Biochemist: A methionine stands out at this site, on a helix among leucines and acidic residues. The target is an MPN domain-containing protein from Euryarchaeota, and the binder is a nanobody, numbered sequentially along its chain.

Target: MFTSSLVFSRMAVHGISRDLLAMLFELGREHHPNEFVAVLRERDGIIRDLDLVPGTIVREESASFRIDMLPLDIHQAGSAHSHPNGVLSPSSADLRFFPTVGRYHIIVGYPYRERDWRCYRADGSPTHLEVVE

Starting binder: QVQLQESGGGLVQPGGSLRLSCAASGFTFRVYAMSWVRQAPGEGREWVSDISLFGNRKYYADSVKGRFTIARDNVKNTLYLLMDSLKSDDTAVYYCARIAINAGSGGKYDYWGQGTQVTVSS

Co-folded model of the target and the binder:
């Protein structure tokens, strides 16, 4: 028996799409100085897609982001969020959040350039993702 | 400055088809979810369809499901609505709207186009 909120991808993730990583930097710049939060999705061990999580939860049907409209999360790999202060390490709050959404977590930071990202496991240990096409 | 410009509306017979376009400029189009919303004369605005950032998730109001298709081109910064099997009830001004990333008390949408008229006459 599942609950949908507890189903995450069991696929080991080894890579991230260059286009998706570029989109994370674009999101960081677009939201600056505010944070964005996204849920990441993998296909065949490569993070290739995301869903945005609004800064304030928009729950109503008119928002079209109701929880029941989200796809099944069998490919949910983890999260991404931005740090407008440029610090790429996770906070205590981040570490409490990470296990609720998956196993791989990306932080992008101001000024959101090519090197301004890190990937972590839910316990905060760093992990490597290869940037692929 | 954010601009959304709709085109492609017109007069069409019942059962006919139209393709609406919305040209976006002044913002990073591909990182926003987008919406079509319509307004018939004397009525409130009615949500028609949403599309996700990559275009891989699409949502429709029950009244248009199976007849309308939303699409986007993130290279050309253009949102589309393909409307098939049009009915008189589809007569409305159709608006392209940008879904707000921070949708607190300001509502779902932060920018709107000027609209394009679709008229389905019997």
């Amino acid at each position: 028996m599942f609950t949908s909120s507890l189903v995450f991808s069991r696929m080991a993730v080894h890579g991230i799409s260059r286009d998706l990583l570029a989109m994370l930097f674009e999101l960081g710049r677009e939201h600056h100085p505010n944070e964005f939060v996204a849920v990441l999705r993998e296909r065949d061990g490569i993070i290739r897609d995301l869903d945005l999580v609004p800064g304030t939860i928009v729950r109503e049907e008119s928002a079209s982001f109701r929880i029941d409209m989200l796809p099944l999360d069998i490919h949910q790999a983890g999260s991404a969020h931005s740090h407008p202060n440029g610090v790429l390490s996770p906070s205590s709050a981040d570490l409490r959040f990470f296990p609720t959404v998956g196993r791989y977590h990306i932080i992008v930071g101001y000024p959101y350039r090519e090197r301004d990202w890190r990937c972590y496991r839910a316990d905060g240990s760093p992990t490597h993702l290869e940037v692929v096409e | 400055q954010v601009q959304l410009q709709e085109s492609g509306g017109g007069l069409v017979q019942p059962g006919g088809s139209l393709r609406l376009s919305c040209a976006a400029s002044g913002f990073t189009f591909r990182v926003y979810a987008m919406s079509w919303v319509r307004q018939a004369p004397g009525e409130g605005r009615e949500w028609v369809s949403d599309i996700s950032l990559f275009g891989n998730r699409k949502y429709y109001a029950d009244s248009v499901k199976g007849r309308f298709t939303i699409a986007r081109d993130n290279v050309k910064n253009t949102l589309y609505l393909l409307m098939d099997s049009l009915k008189s009830d589809d007569t409305a001004v159709y608006y392209c709207a940008r879904i707000a990333i921070n949708a607190g008390s300001g509502g779902k949408y932060d920018y709107w186009g000027q609209g394009t008229q679709v008229t389905v006459s019997s």

How do they meet?

Structural biologist: All the structures and binding effects we discuss are computed rather than measured. That methionine, target Met23, touches binder Arg30, Leu53 and Phe54. The binder's CDR1 loop faces target Asp19, Glu26 and Glu30, CDR2 reaches target Asp49 and Asp51, and CDR3 meets target His31.

Biochemist: What do the binder swaps Arg30Gln and Tyr32Phe do?

Structural biologist: This candidate is predicted to bind far more weakly, so the start remains our reference. Binder Arg30 forms salt bridges with target Asp19 and Glu26, and binder Tyr32 hydrogen-bonds to target Glu30. The swaps remove a charge and a hydroxyl, but no reliable pose emerges to show which matters.

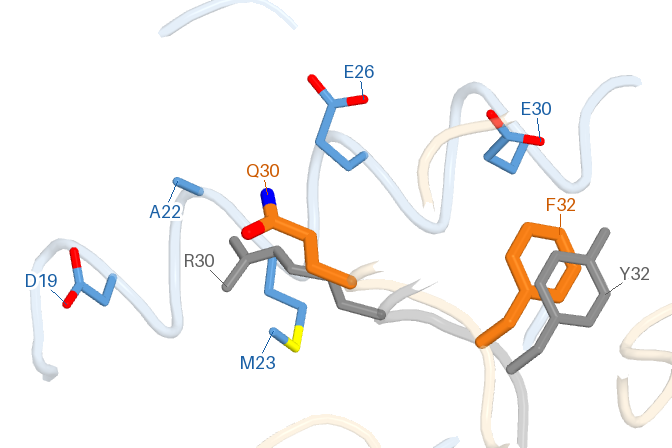
Arg30Gln and Tyr32Phe, with old side chains gray and new ones orange, near target Asp19, Glu26 and Glu30 in blue. Dashes in these pictures mark polar contacts in a single prediction; the text follows the consensus of the predictions, so the two can differ.

Biochemist: And Ala33Ile with Ala103Ser?

Structural biologist: The pair is predicted to improve binding and becomes the reference. In CDR1, Ile33 grazes target Leu52, while position 103 in CDR3 gives up a faint contact with target Thr56. The binder shifts, bringing its Leu53 against target Leu27. Extra hydrophobic packing may explain the gain.

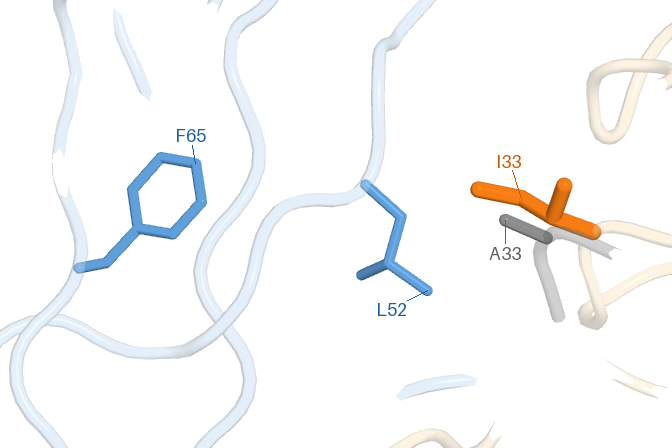
Ala33Ile beside target Leu52 and Phe65.

Biochemist: What about Leu53Ala and Phe54Trp in CDR2?

Structural biologist: They are predicted to be very damaging. Binder Leu53 and Phe54 cover a hydrophobic patch including target Leu20, Met23, Leu27 and Leu52. Shrinking one and enlarging the other may spoil the fit, though the candidate cannot be placed with confidence.

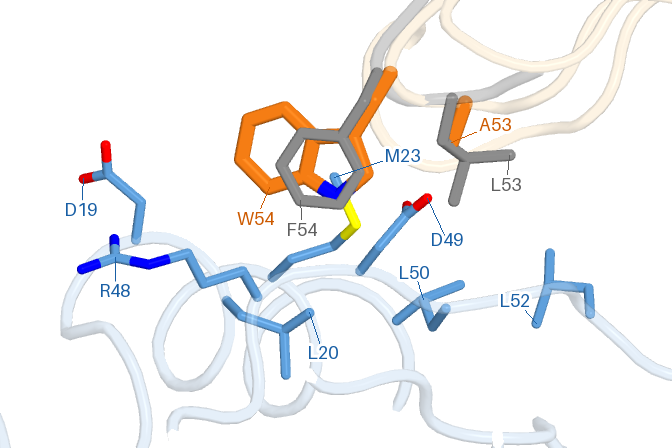
Leu53Ala and Phe54Trp near target Leu20, Met23 and Leu52.

Biochemist: How do Ala100Asp and Gly104Arg fare in CDR3?

Structural biologist: This candidate is predicted to bind more tightly, and both swaps carry forward. The pose moves, but neither position has a lasting target contact before or after, so the contacts don't explain it.

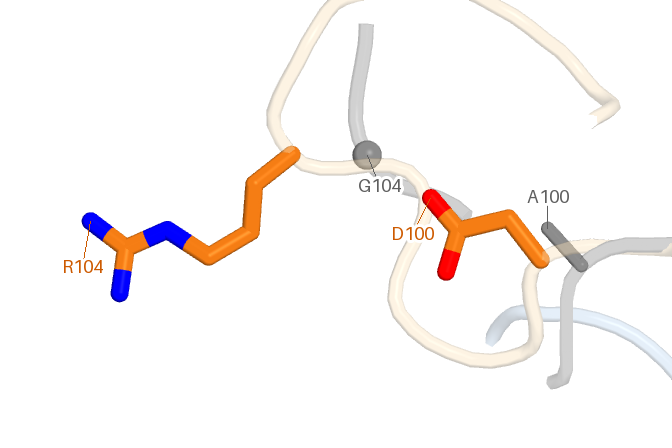
Ala100Asp and Gly104Arg, with no target residue close enough to draw.

Biochemist: Suppose we combine Val31Leu, Phe54His and Arg57Phe?

Structural biologist: That is predicted to bind worse, so the reference stands. Binder Leu31 reaches target Glu26, and binder His54 hydrogen-bonds to target Asp49. However, Phe57 offers only packing where the binder's arginine has salt bridges to target Asp49 and Asp51. In the shifted pose, binder Arg30 also loses target Asp19. The lost charge pairs may outweigh the new contacts.

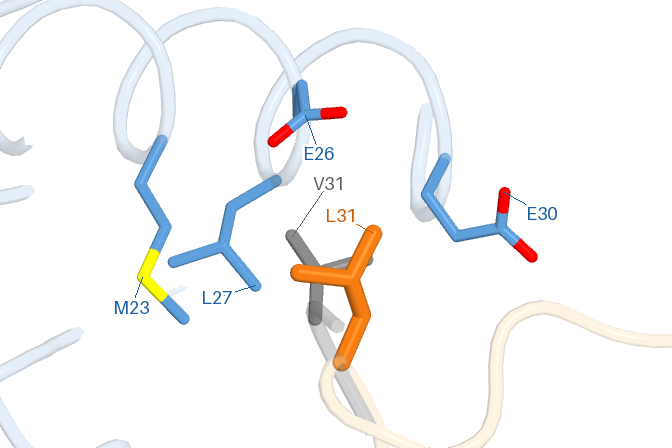
Val31Leu among target Met23, Glu26, Leu27 and Glu30.

Biochemist: What happens with Arg30Pro and Phe54Trp?

Structural biologist: They are predicted to impair binding severely, leaving no dependable pose. Proline cannot replace arginine's salt bridges to the target helix and restricts the backbone, while tryptophan may be too bulky beside target Leu20. Either could be responsible.

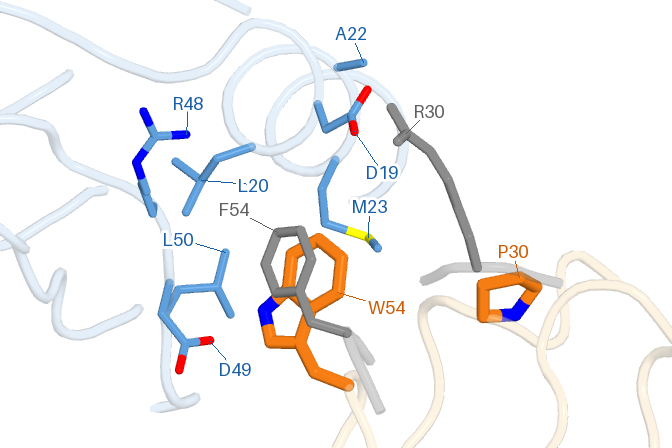
Arg30Pro and Phe54Trp near target Asp19, Leu20, Met23 and Asp49.

Biochemist: And Arg30Phe with Tyr32Phe?

Structural biologist: This candidate is predicted to bind far worse, and its placement is uncertain. A ring at binder position 30 could in principle lie against target Met23, but it has no charge to offer the neighbouring acids.

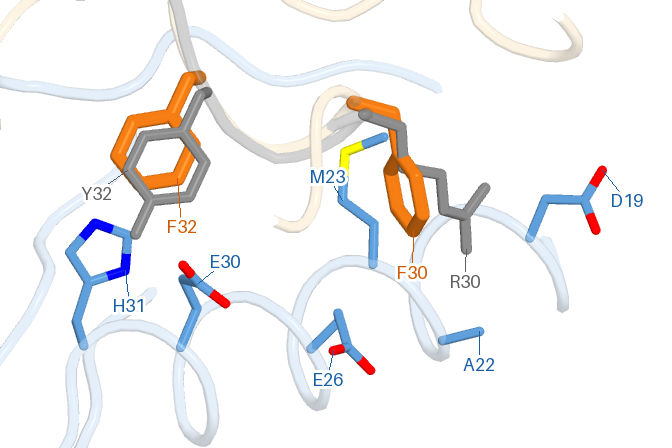
Arg30Phe and Tyr32Phe facing target Asp19, Met23, Glu26 and Glu30.

Biochemist: How about Thr28Ala and Leu53Tyr?

Structural biologist: Together they are predicted to be highly damaging. Binder Ala28 touches target Glu30 but lacks threonine's hydrogen bond to it. Binder Tyr53 keeps target Met23 and Leu52 yet loses Leu27 as the pose shifts. A larger, more polar ring may suit that patch poorly.

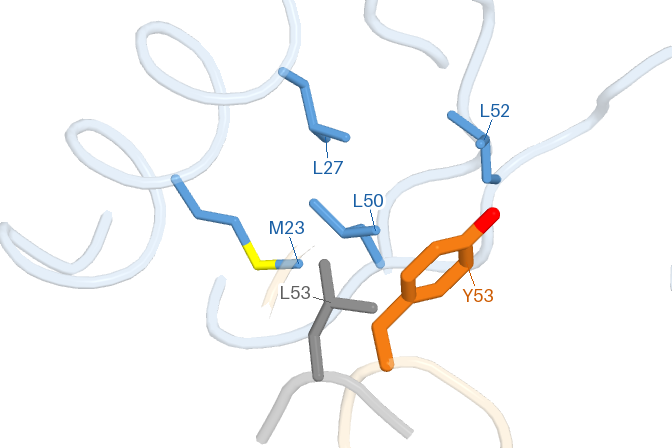
Leu53Tyr among target Met23, Leu27, Leu50 and Leu52.

Biochemist: What if Leu53Tyr comes with Tyr32His and Arg57His?

Structural biologist: That candidate is predicted to bind much more weakly. Binder His32 preserves the hydrogen bond to target Glu30, but binder Tyr53 exchanges target Leu27 and Leu52 for Leu50. Binder His57 only brushes target Asp51. Shorter than arginine and mostly neutral, it loses the salt bridges, which plausibly contributes.

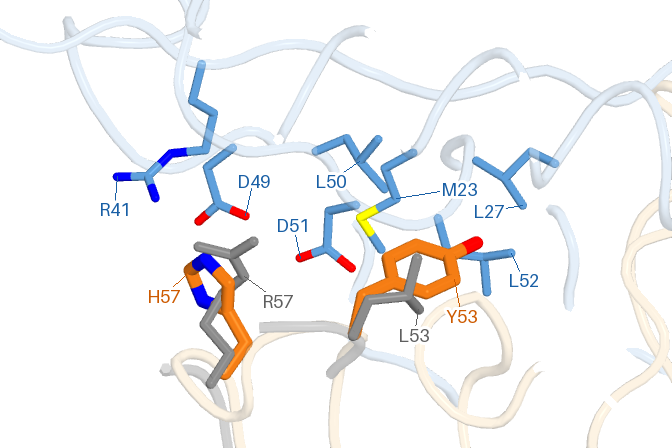
Leu53Tyr and Arg57His near target Met23, Asp49, Leu50 and Asp51.

Biochemist: What comes of Arg30Phe, Ile33Leu and Gly55Ser?

Structural biologist: They are predicted to impair binding greatly, with no trustworthy pose to inspect. In the reference, binder Ile33 only skims target Leu52 and binder Gly55 has no stable contact. I suspect the loss of arginine's salt bridges, although replacing glycine could also strain CDR2.

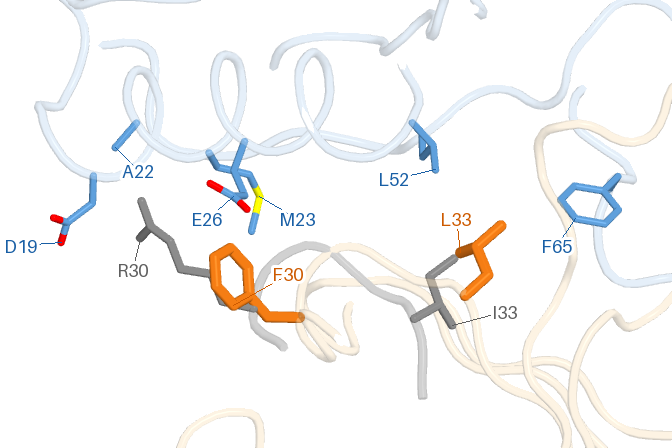
Arg30Phe and Ile33Leu with target Asp19, Glu26, Leu52 and Phe65.

Biochemist: And Tyr32Leu plus Asn102Arg?

Structural biologist: The pair is predicted to bind worse and is dropped. Binder Leu32 still touches target Glu30, and binder Arg102 touches target Asn34, but both positions lose their hydrogen bonds. The shifted pose adds a salt bridge from binder Arg98 to target Glu30, apparently without making up the difference.

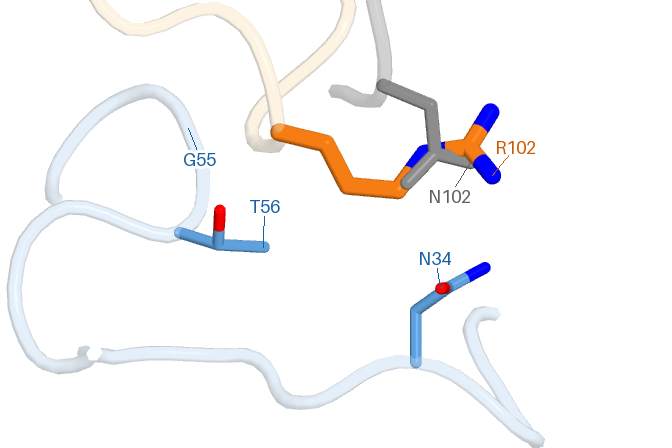
Asn102Arg beside target Asn34, Gly55 and Thr56.

Biochemist: How do Tyr32Phe, Lys58Thr and Gly107Ser compare?

Structural biologist: They are predicted to be advantageous, giving a new reference. Binder Phe32 rests on target Glu30 without the hydrogen bond, while binder Thr28 gains a backbone hydrogen bond to that glutamate and packing against it and target Glu26. Binder positions 58 and 107 make no persistent contact either way. No single swap can take the credit, but the tyrosine hydroxyl looks dispensable here.

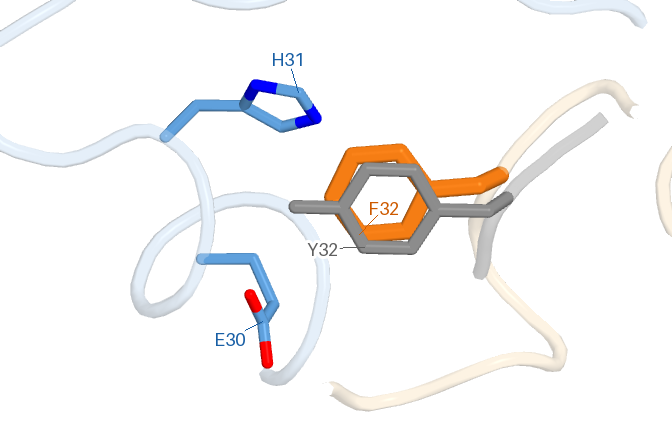
Tyr32Phe beside target Glu30 and His31.

Biochemist: What about Asp50Ser and Ser103Ile?

Structural biologist: This candidate is predicted to bind far more weakly. In the current reference, the backbone of binder Ser103 hydrogen-bonds to target Thr56, and binder Asp50 lightly touches target Ser64 and Phe65. Those contacts disappear, though they may not explain so large a loss.

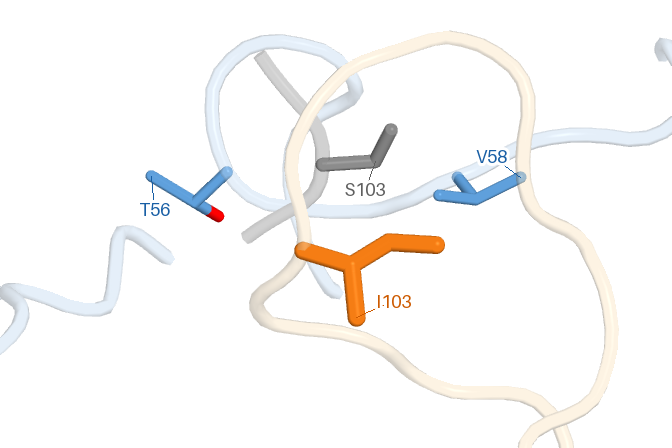
Ser103Ile near target Thr56 and Val58.

Biochemist: And Arg30Phe with Ile101Phe?

Structural biologist: They are predicted to be severely damaging, and no convincing pose forms. Binder Ile101 nestles against target His31, Leu52 and Pro54, with a hydrogen bond between its backbone and that of target Gly55. A ring might disrupt this, but the missing arginine could also account for the result.

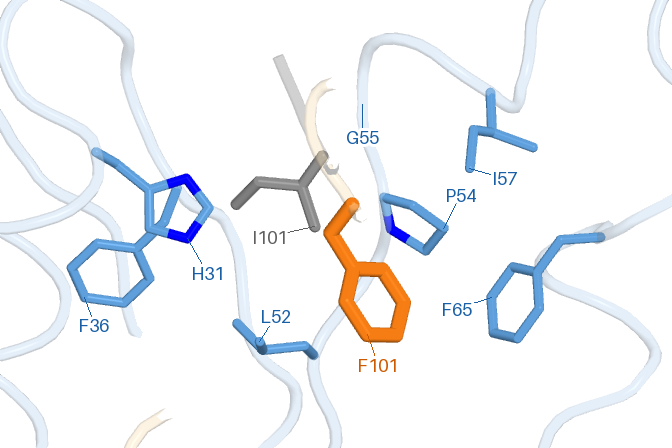
Ile101Phe among target His31, Leu52, Pro54 and Gly55.

Biochemist: What do Arg30Glu and Asn102Leu do?

Structural biologist: This candidate is predicted to bind much worse, with its pose unresolved. Glutamate would probably be repelled by target Asp19 and Glu26, and leucine's side chain cannot reproduce the hydrogen bond that binder Asn102 now makes to target His31.

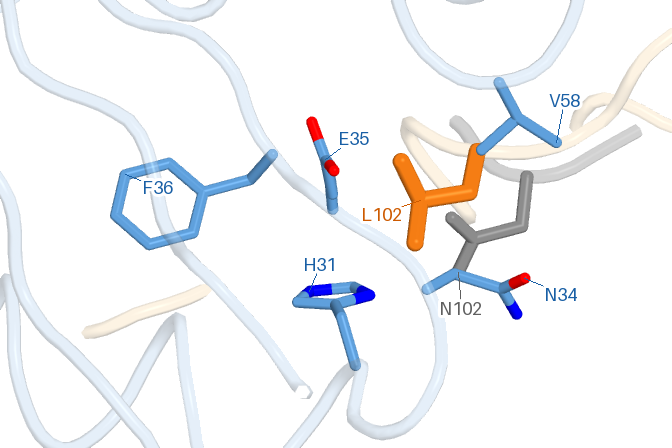
Asn102Leu near target His31, Asn34 and Glu35.

Biochemist: Which design is best overall?

Structural biologist: The reference carrying Tyr32Phe, Ala33Ile, Lys58Thr, Ala100Asp, Ala103Ser, Gly104Arg and Gly107Ser. It is predicted to bind far better than the start, with moderate confidence in the modelled interface.

Its sequence: QVQLQESGGGLVQPGGSLRLSCAASGFTFRVFIMSWVRQAPGEGREWVSDISLFGNRTYYADSVKGRFTIARDNVKNTLYLLMDSLKSDDTAVYYCARIDINSRSGSKYDYWGQGTQVTVSS

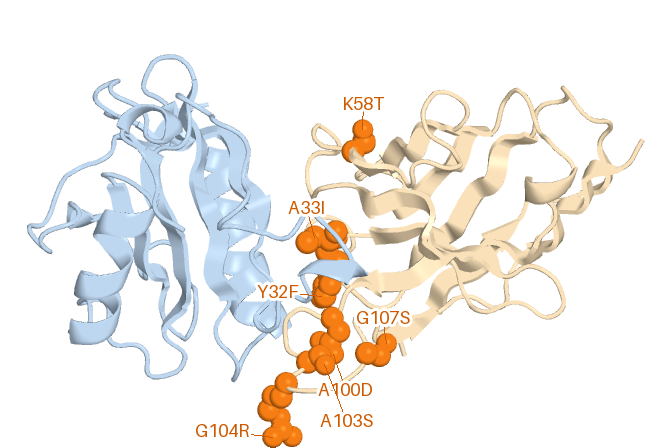
The final complex, with the target pale blue, the binder pale orange and side chains that differ from the start as orange spheres.

Biochemist: So what does this target want from a binder?

Structural biologist: The predictions favor a hydrophobic centre flanked by positive charges. Binder Val31, Leu53 and Phe54 surround target Met23, and binder Ile33 and Ile101 meet target Leu52. Binder Arg30 pairs with target Asp19 and Glu26, and binder Arg57 with target Asp51. Small polar residues, binder Thr28, Asn56 and Asn102, add hydrogen bonds, as does the backbone of Ser103. At binder position 32, a plain aromatic ring appears sufficient.

They disfavor replacing either arginine, changing the size or polarity of binder positions 53 and 54, or putting larger side chains at 101 to 103. Because the swaps always come in groups, each preference is an inference. The most consistent concerns binder Arg30: every candidate lacking it is predicted to bind far more weakly.